Researcher: The target is a DUF2794 domain-containing protein, with this sequence: MNVVMLHQRQDARLERFELQTLLGIYGQMVARGVWKDYALNMTGQEARFAVFRKFGEAPQFSIVKNPKLAKRQGAWALLNQEGLVLKRAHDFHIIAKHLRQQGERLEKRRRA

The starting minibinder is: MMTEEERIEEYARRIAARIRRNRRGIPPSDESDEFLSEAIEADVEPAAFQIDPSGDPAIKARLRELVDEILAQ

This is the structural model for those sequences.
Amino acid sequence: MNVVMLHQRQDARLERFELQTLLGIYGQMVARGVWKDYALNMTGQEARFAVFRKFGEAPQFSIVKNPKLAKRQGAWALLNQEGLVLKRAHDFHIIAKHLRQQGERLEKRRRA
Amino acid sequence: MMTEEERIEEYARRIAARIRRNRRGIPPSDESDEFLSEAIEADVEPAAFQIDPSGDPAIKARLRELVDEILAQ
């Protein structure tokens, strides 16, 4: 009997509230002229939400949910355009806050 | 100089293209249609305010209608 297989969920999917939050942040930054596009991918062991400054460029930032890392460094990571981890967190709201802060920082630079 | 309707059409085409691309990244499921509908609304709302900052609900409704029409093709 395979007891271990009965309880483990390994879906790398964004929950509705997570997606709504990320899309809300994206929409605010679109309205303020910071980002022009986003991409969503949940077809692997990671779920990804990426925002773009311009079409055809690499994502300016990516949010990655990896359930395999939940019990270690945290399931959530914020990546920059080079794919470097800027922030890792266990709590989704922390990673969402950091994405919003990056957008606001970029907006302030344009206004200055 | 673009008219209001031309701006609505331009935003609608851009939103529809994004939704089509992102649809391929979402596995089919009973929840997928709601997920996509929420994604469309999340794109439509800020675009409608960019077109008309006063928040006229007719602009948002027209934009959503065009997006849905394009996606049905």
């Amino acid at each position: 009997m395979n007891v271990v297989m009965l309880h483990q969920r390994q879906d790398a999917r964004l929950e509705r509230f997570e997606l709504q939050t990320l899309l809300g942040i994206y929409g605010q930054m679109v309205a303020r002229g910071v980002w022009k596009d986003y991409a969503l991918n949940m077809t692997g062991q990671e779920a990804r939400f990426a925002v773009f400054r311009k079409f055809g460029e690499a994502p300016q930032f990516s949010i990655v949910k990896n359930p395999k890392l939940a019990k270690r460094q945290g399931a959530w990571a914020l990546l920059n355009q080079e794919g470097l981890v800027l922030k890792r967190a266990h709590d989704f709201h922390i990673i969402a806050k950091h994405l919003r802060q990056q957008g606001e920082r970029l907006e302030k630079r344009r206004r200055a | 100089m673009m008219t209001e309707e031309e701006r609505i059409e331009e935003y609608a085409r851009r939103i529809a293209a994004r939704i089509r691309r992102n649809r391929r990244g979402i596995p089919p499921s009973d929840e997928s249609d709601e997920f996509l509908s929420e994604a469309i609304e999340a794109d439509v709302e800020p675009a409608a305010f960019q077109i008309d900052p006063s928040g006229d609900p007719a602009i948002k409704a027209r934009l959503r209608e065009l997006v849905d029409e394009i996606l049905a093709q």

Modeller: Every structure and binding outcome here is a computational prediction, and none comes from an experiment.

Researcher: The first substitution is G25N, in the binder's first helix, where Gly25 forms a backbone-to-backbone hydrogen bond with target Met42. Is predicted binding weaker or stronger?

Modeller: Stronger, so this becomes the running best. Asn25 keeps the backbone bond and also rests against target Asn41. The gain probably comes from covering surface that glycine, with no side chain, cannot reach.

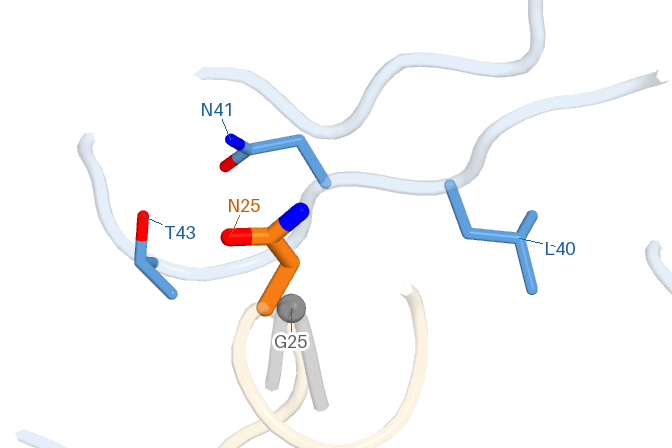
G25N, with the old residue in gray, the new one in orange, and target Leu40, Asn41 and Thr43 in blue. Only one of the repeated predictions is pictured each time, with dashes for its possible hydrogen bonds; a bond that most other predictions lack is treated as absent in the text.

Researcher: In the binder's second helix, Phe35 lies against target Leu19 and Met42. Is F35W better, worse or a tie?

Modeller: A predicted tie, so Phe35 stays. Tryptophan touches target Leu19 and Leu40, giving up Met42. Binder Asn22 trades packing against target Leu40 for a bond to the Tyr38 backbone, and binder Gln50 loses hold of target Ala31. These changes may cancel out.

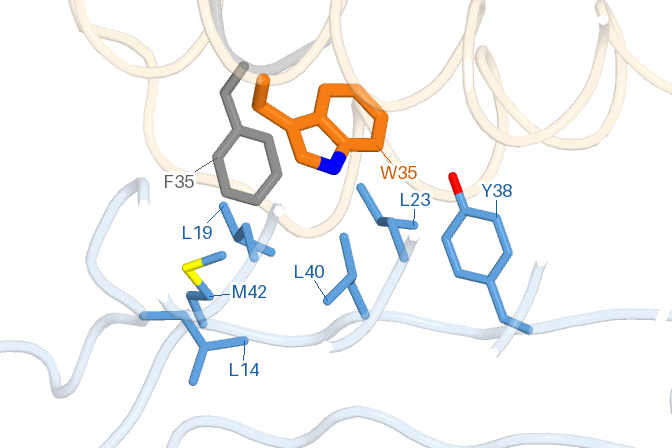
F35W among target Leu14, Leu19, Leu23, Tyr38, Leu40 and Met42.

Researcher: Binder Ser32, in the same helix, only grazes target Arg13. Would S32T disrupt binding?

Modeller: No, modelled binding looks undisturbed, and the running best stands. Thr32 makes no lasting contact with the target, so its extra methyl group presumably has little to act on.

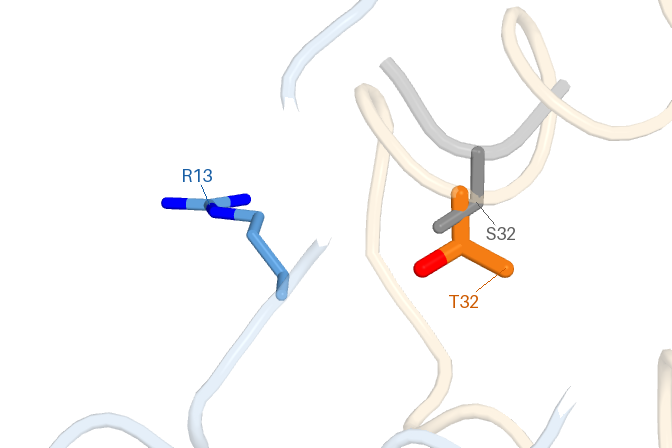
S32T beside target Arg13.

Researcher: Asn22, in the binder's first helix, sits against target Leu40 and hydrogen-bonds to its backbone. Does N22S hurt binding?

Modeller: Yes, it is predicted to hurt, so Asn22 stays. Serine still touches target Leu40 but loses the hydrogen bond, probably because it is too short to reach the backbone of that strand as the amide does.

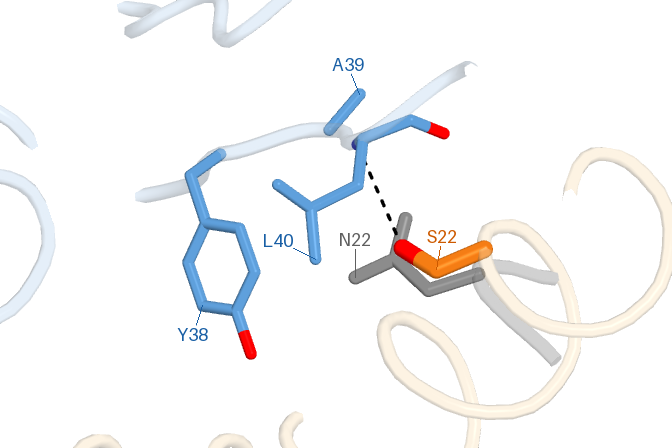
N22S with target Tyr38, Ala39 and Leu40.

Researcher: Glu38, in the binder's second helix, packs and forms a salt bridge with target Arg16, and hydrogen-bonds to target Gln20. Weaker or stronger with E38S?

Modeller: Neither, by the prediction, and Glu38 is retained. Serine gives up those interactions and merely brushes target Gln20. They may be worth little overall, as often happens when water competes for polar groups.

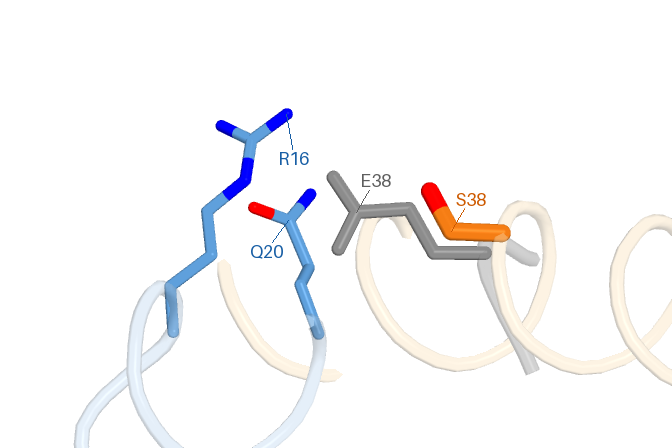
E38S with target Arg16 and Gln20.

Researcher: Further along that helix, binder Asp43 makes only light contact with target Tyr26 and Tyr38. How would you tag D43K: better, worse or tie?

Modeller: Far worse in the prediction, and it is dropped. The variant cannot be placed reliably on the target, so there are no new contacts to read. The sparse original contacts don't explain so large a loss, though a longer, positive side chain may fit poorly beside those tyrosines.

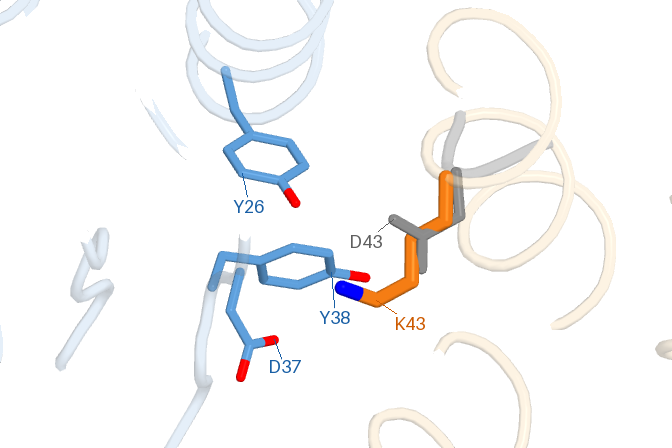
D43K laid onto the earlier design's pose, with target Tyr26, Asp37 and Tyr38.

Researcher: Arg18, in the binder's first helix, forms a salt bridge with target Asp37, lies against Asp37 and Tyr38, and hydrogen-bonds to the target's Lys36 backbone. Would R18E disrupt binding?

Modeller: Yes, predicted binding is severely disrupted, so Arg18 stays. No trustworthy bound arrangement emerges. Reversing the charge would replace attraction to target Asp37 with repulsion, which is the likely cause.

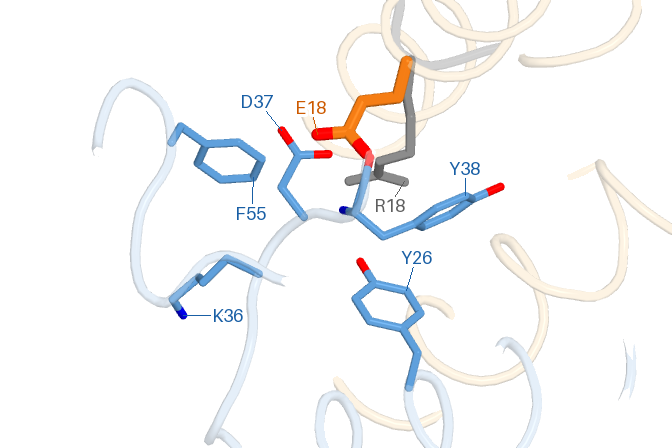
R18E superimposed on the earlier design's pose, with target Lys36, Asp37 and Tyr38.

Researcher: Ala39, in the binder's second helix, just reaches target Leu23 and Tyr38. Does A39S hurt?

Modeller: Yes, it hurts computed binding and is discarded. Ser39 holds no steady contact, and the surroundings shift: binder Phe35 leaves target Met42, and binder Glu31 approaches the similarly charged target Glu15. A hydroxyl may be unwelcome beside this largely nonpolar patch.

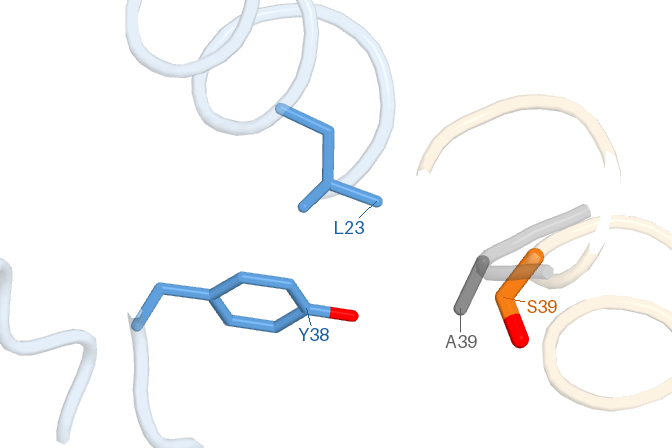
A39S near target Leu23 and Tyr38.

Researcher: Gln50, also in the binder's second helix, leans on target Val30 and Ala31 and hydrogen-bonds to their backbone. Is binding weaker or stronger with Q50F?

Modeller: Weaker, as modelled, so Gln50 remains. Phenylalanine touches the same residues, but its ring cannot make those hydrogen bonds, and the added hydrophobic surface apparently fails to compensate.

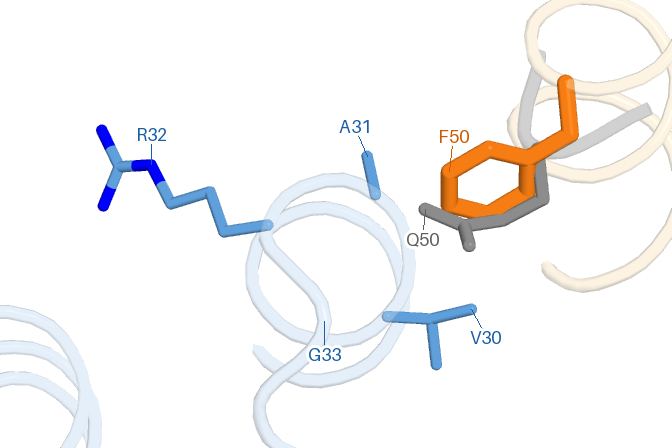
Q50F with target Val30, Ala31, Arg32 and Gly33.

Researcher: This round returns to binder Asn22, with its packing and hydrogen bond at target Leu40. Is N22W better, worse or a tie?

Modeller: It is predicted to be far worse and is set aside. With no dependable model of the complex, the reason is an inference: the bulky ring probably crowds the target strand and cannot reproduce the amide's bond. Together with serine, this suggests that both size and hydrogen bonding matter here.

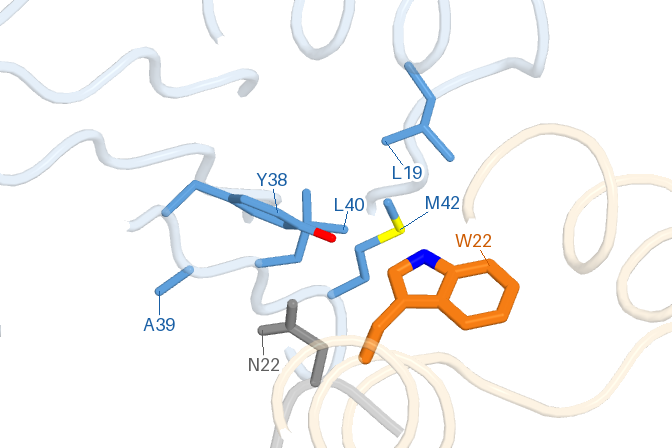
N22W overlaid on the earlier design's pose, with target Leu19, Tyr38, Ala39, Leu40 and Met42.

Researcher: Pro46, in the binder's second helix, touches Gly27 and Val30 on a target helix. Would P46I disrupt binding?

Modeller: No, it greatly enhances predicted binding, and joins G25N in the running best. Ile46 keeps those contacts and adds target Tyr26. Binder Asp43 now hydrogen-bonds to target Tyr38, and binder Phe49 meets target Ala31, although binder Arg18 and Gln50 lose some contacts. The branched hydrophobic side chain probably fills the space over the target's glycine better, and removing proline may also relax the binder's helix.

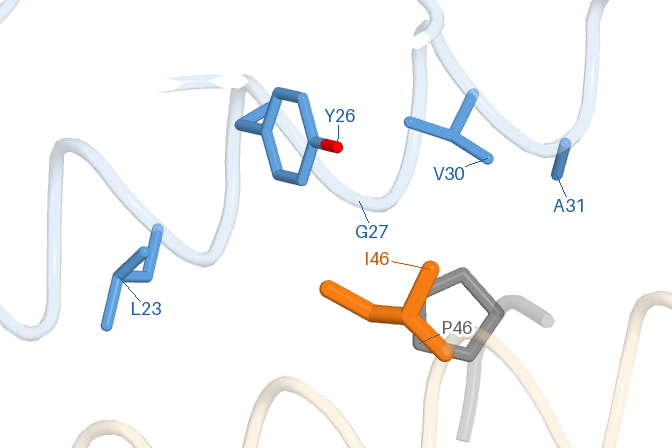
P46I with target Leu23, Tyr26, Gly27, Val30 and Ala31.

Researcher: In this running best, binder Phe35 touches target Leu14, Leu19 and Met42. Does F35W hurt binding here?

Modeller: Yes, the prediction is that it hurts, so it is not kept. Trp35 retains those contacts, adds target Leu40 and hydrogen-bonds to the target's Leu14 backbone, so the contacts don't explain the loss. Since the same substitution ties without Ile46, the adjusted interface may be less tolerant of bulk.

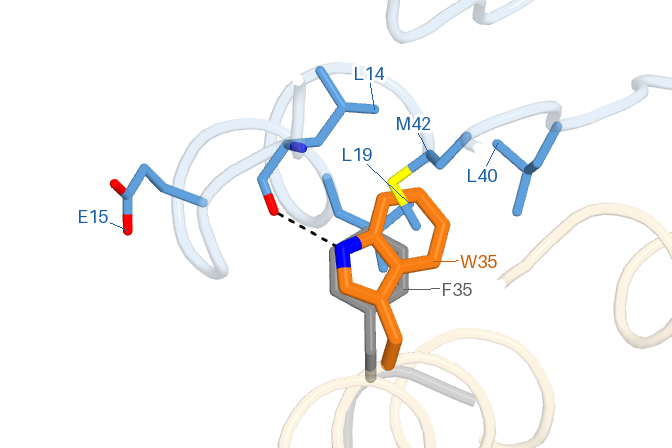
F35W with target Leu14, Glu15, Leu19, Leu40 and Met42.

Researcher: Take binder Phe35 again, on that same hydrophobic patch. Weaker or stronger with F35L?

Modeller: Stronger in the prediction, and the running best now carries G25N/F35L/P46I. Leu35 nestles against target Arg16, Leu19 and Met42, while binder Glu31 gains packing with target Arg13. A smaller, nonaromatic side chain may settle into this patch more easily than either ring.

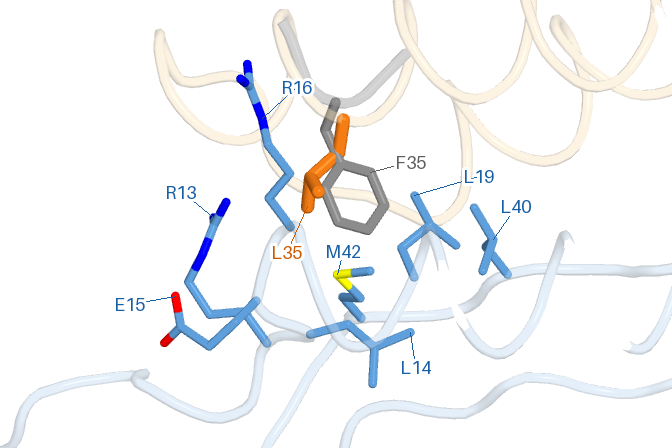
F35L among target Arg13, Leu14, Arg16, Leu19, Leu40 and Met42.

Researcher: Next door, binder Glu34 forms a salt bridge with target Arg16. Which tag fits E34D: better, worse or tie?

Modeller: A computed tie, leaving Glu34 in place. Aspartate keeps the salt bridge, which suggests that the flexible arginine can accommodate either length of acid.

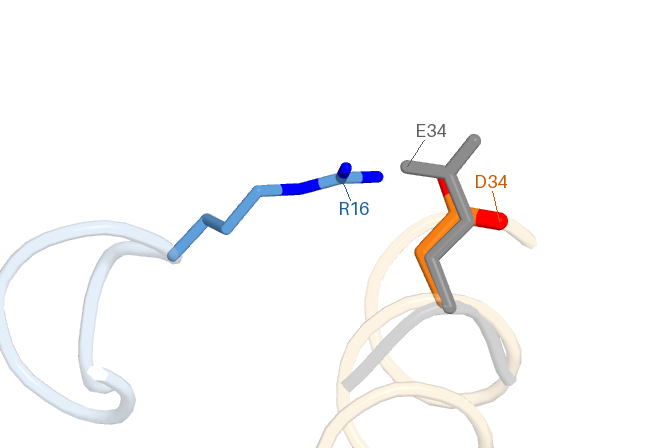
E34D beside target Arg16.

Researcher: Ser37, in the binder's second helix, has no persistent contact with the target. Would S37E disrupt binding?

Modeller: No, predicted binding looks undisturbed, and the running best is unchanged. Glu37 also stays clear of the target, which probably explains the tolerance. Binder Arg14 loses its contact with target Phe55 at no evident cost.

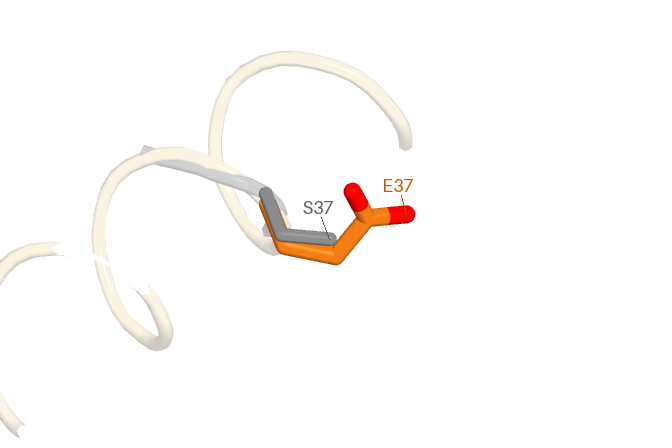
S37E, with no target residue close enough to be drawn.

Researcher: Binder Glu38 now lies against target Arg16 and Gln20, with its salt bridge and hydrogen bond intact. Does E38I hurt?

Modeller: No, modelled binding is essentially unchanged, and Glu38 stays. Isoleucine loses the polar bonds but rests against target Arg16, Leu19 and Gln20. Because serine also ties, this position seems permissive about both charge and size.

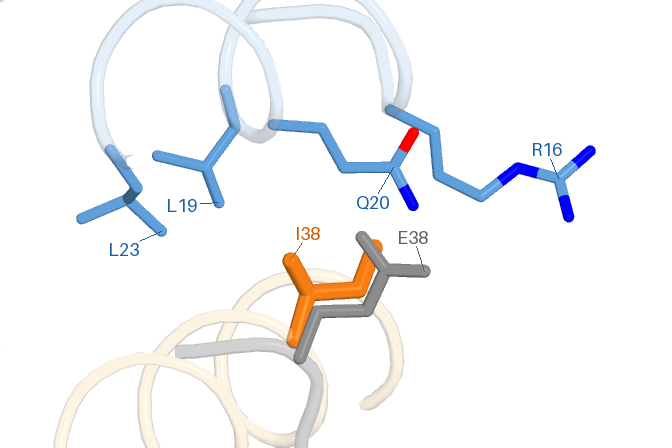
E38I with target Arg16, Leu19, Gln20 and Leu23.

Researcher: Which design is best overall?

Modeller: G25N/F35L/P46I, which is predicted to bind far better than the start, with a confidently modelled interface. Its sequence is: MMTEEERIEEYARRIAARIRRNRRNIPPSDESDELLSEAIEADVEIAAFQIDPSGDPAIKARLRELVDEILAQ

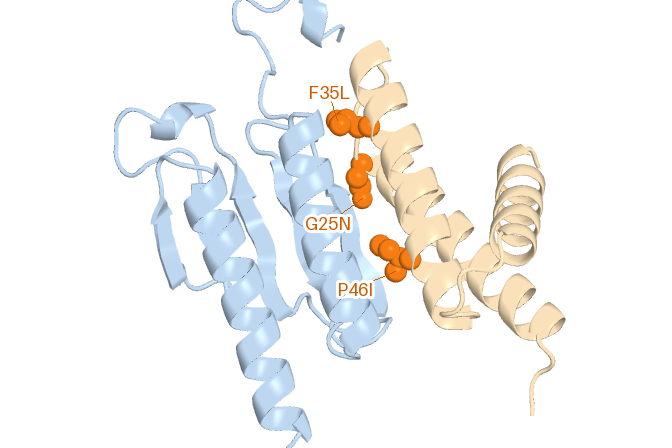
The whole final complex, with the target in pale blue, the binder in pale orange and the G25N/F35L/P46I side chains as orange spheres.

Researcher: What does this target want from a binder?

Modeller: The predictions favor polar recognition of the target's strand together with well-fitted hydrophobic packing on its helices. Along the strand, that means binder Arg18 and Arg21 pairing with target Asp37, binder Asn22 bonding to the target's Leu40 backbone, and binder Asn25 covering target Asn41. The case for Arg21 rests on contacts alone.

On the helices, they favor isoleucine at binder position 46, over target Tyr26, Gly27 and Val30, which gives the largest gain. Leucine suits binder position 35, between target Leu19 and the loop residue Met42. They also favor keeping the binder's small Ala39, acidic Asp43 and polar Gln50. Binder positions 32, 34, 37 and 38 tolerate the substitutions tried, so a visible salt bridge need not be an important one.

The largest predicted losses come from reversing the charge at binder position 18 or 43, or putting tryptophan at 22. Serine at 22 or 39 and phenylalanine at 50 are also best avoided, as is tryptophan at 35, which can add contacts without improving predicted binding.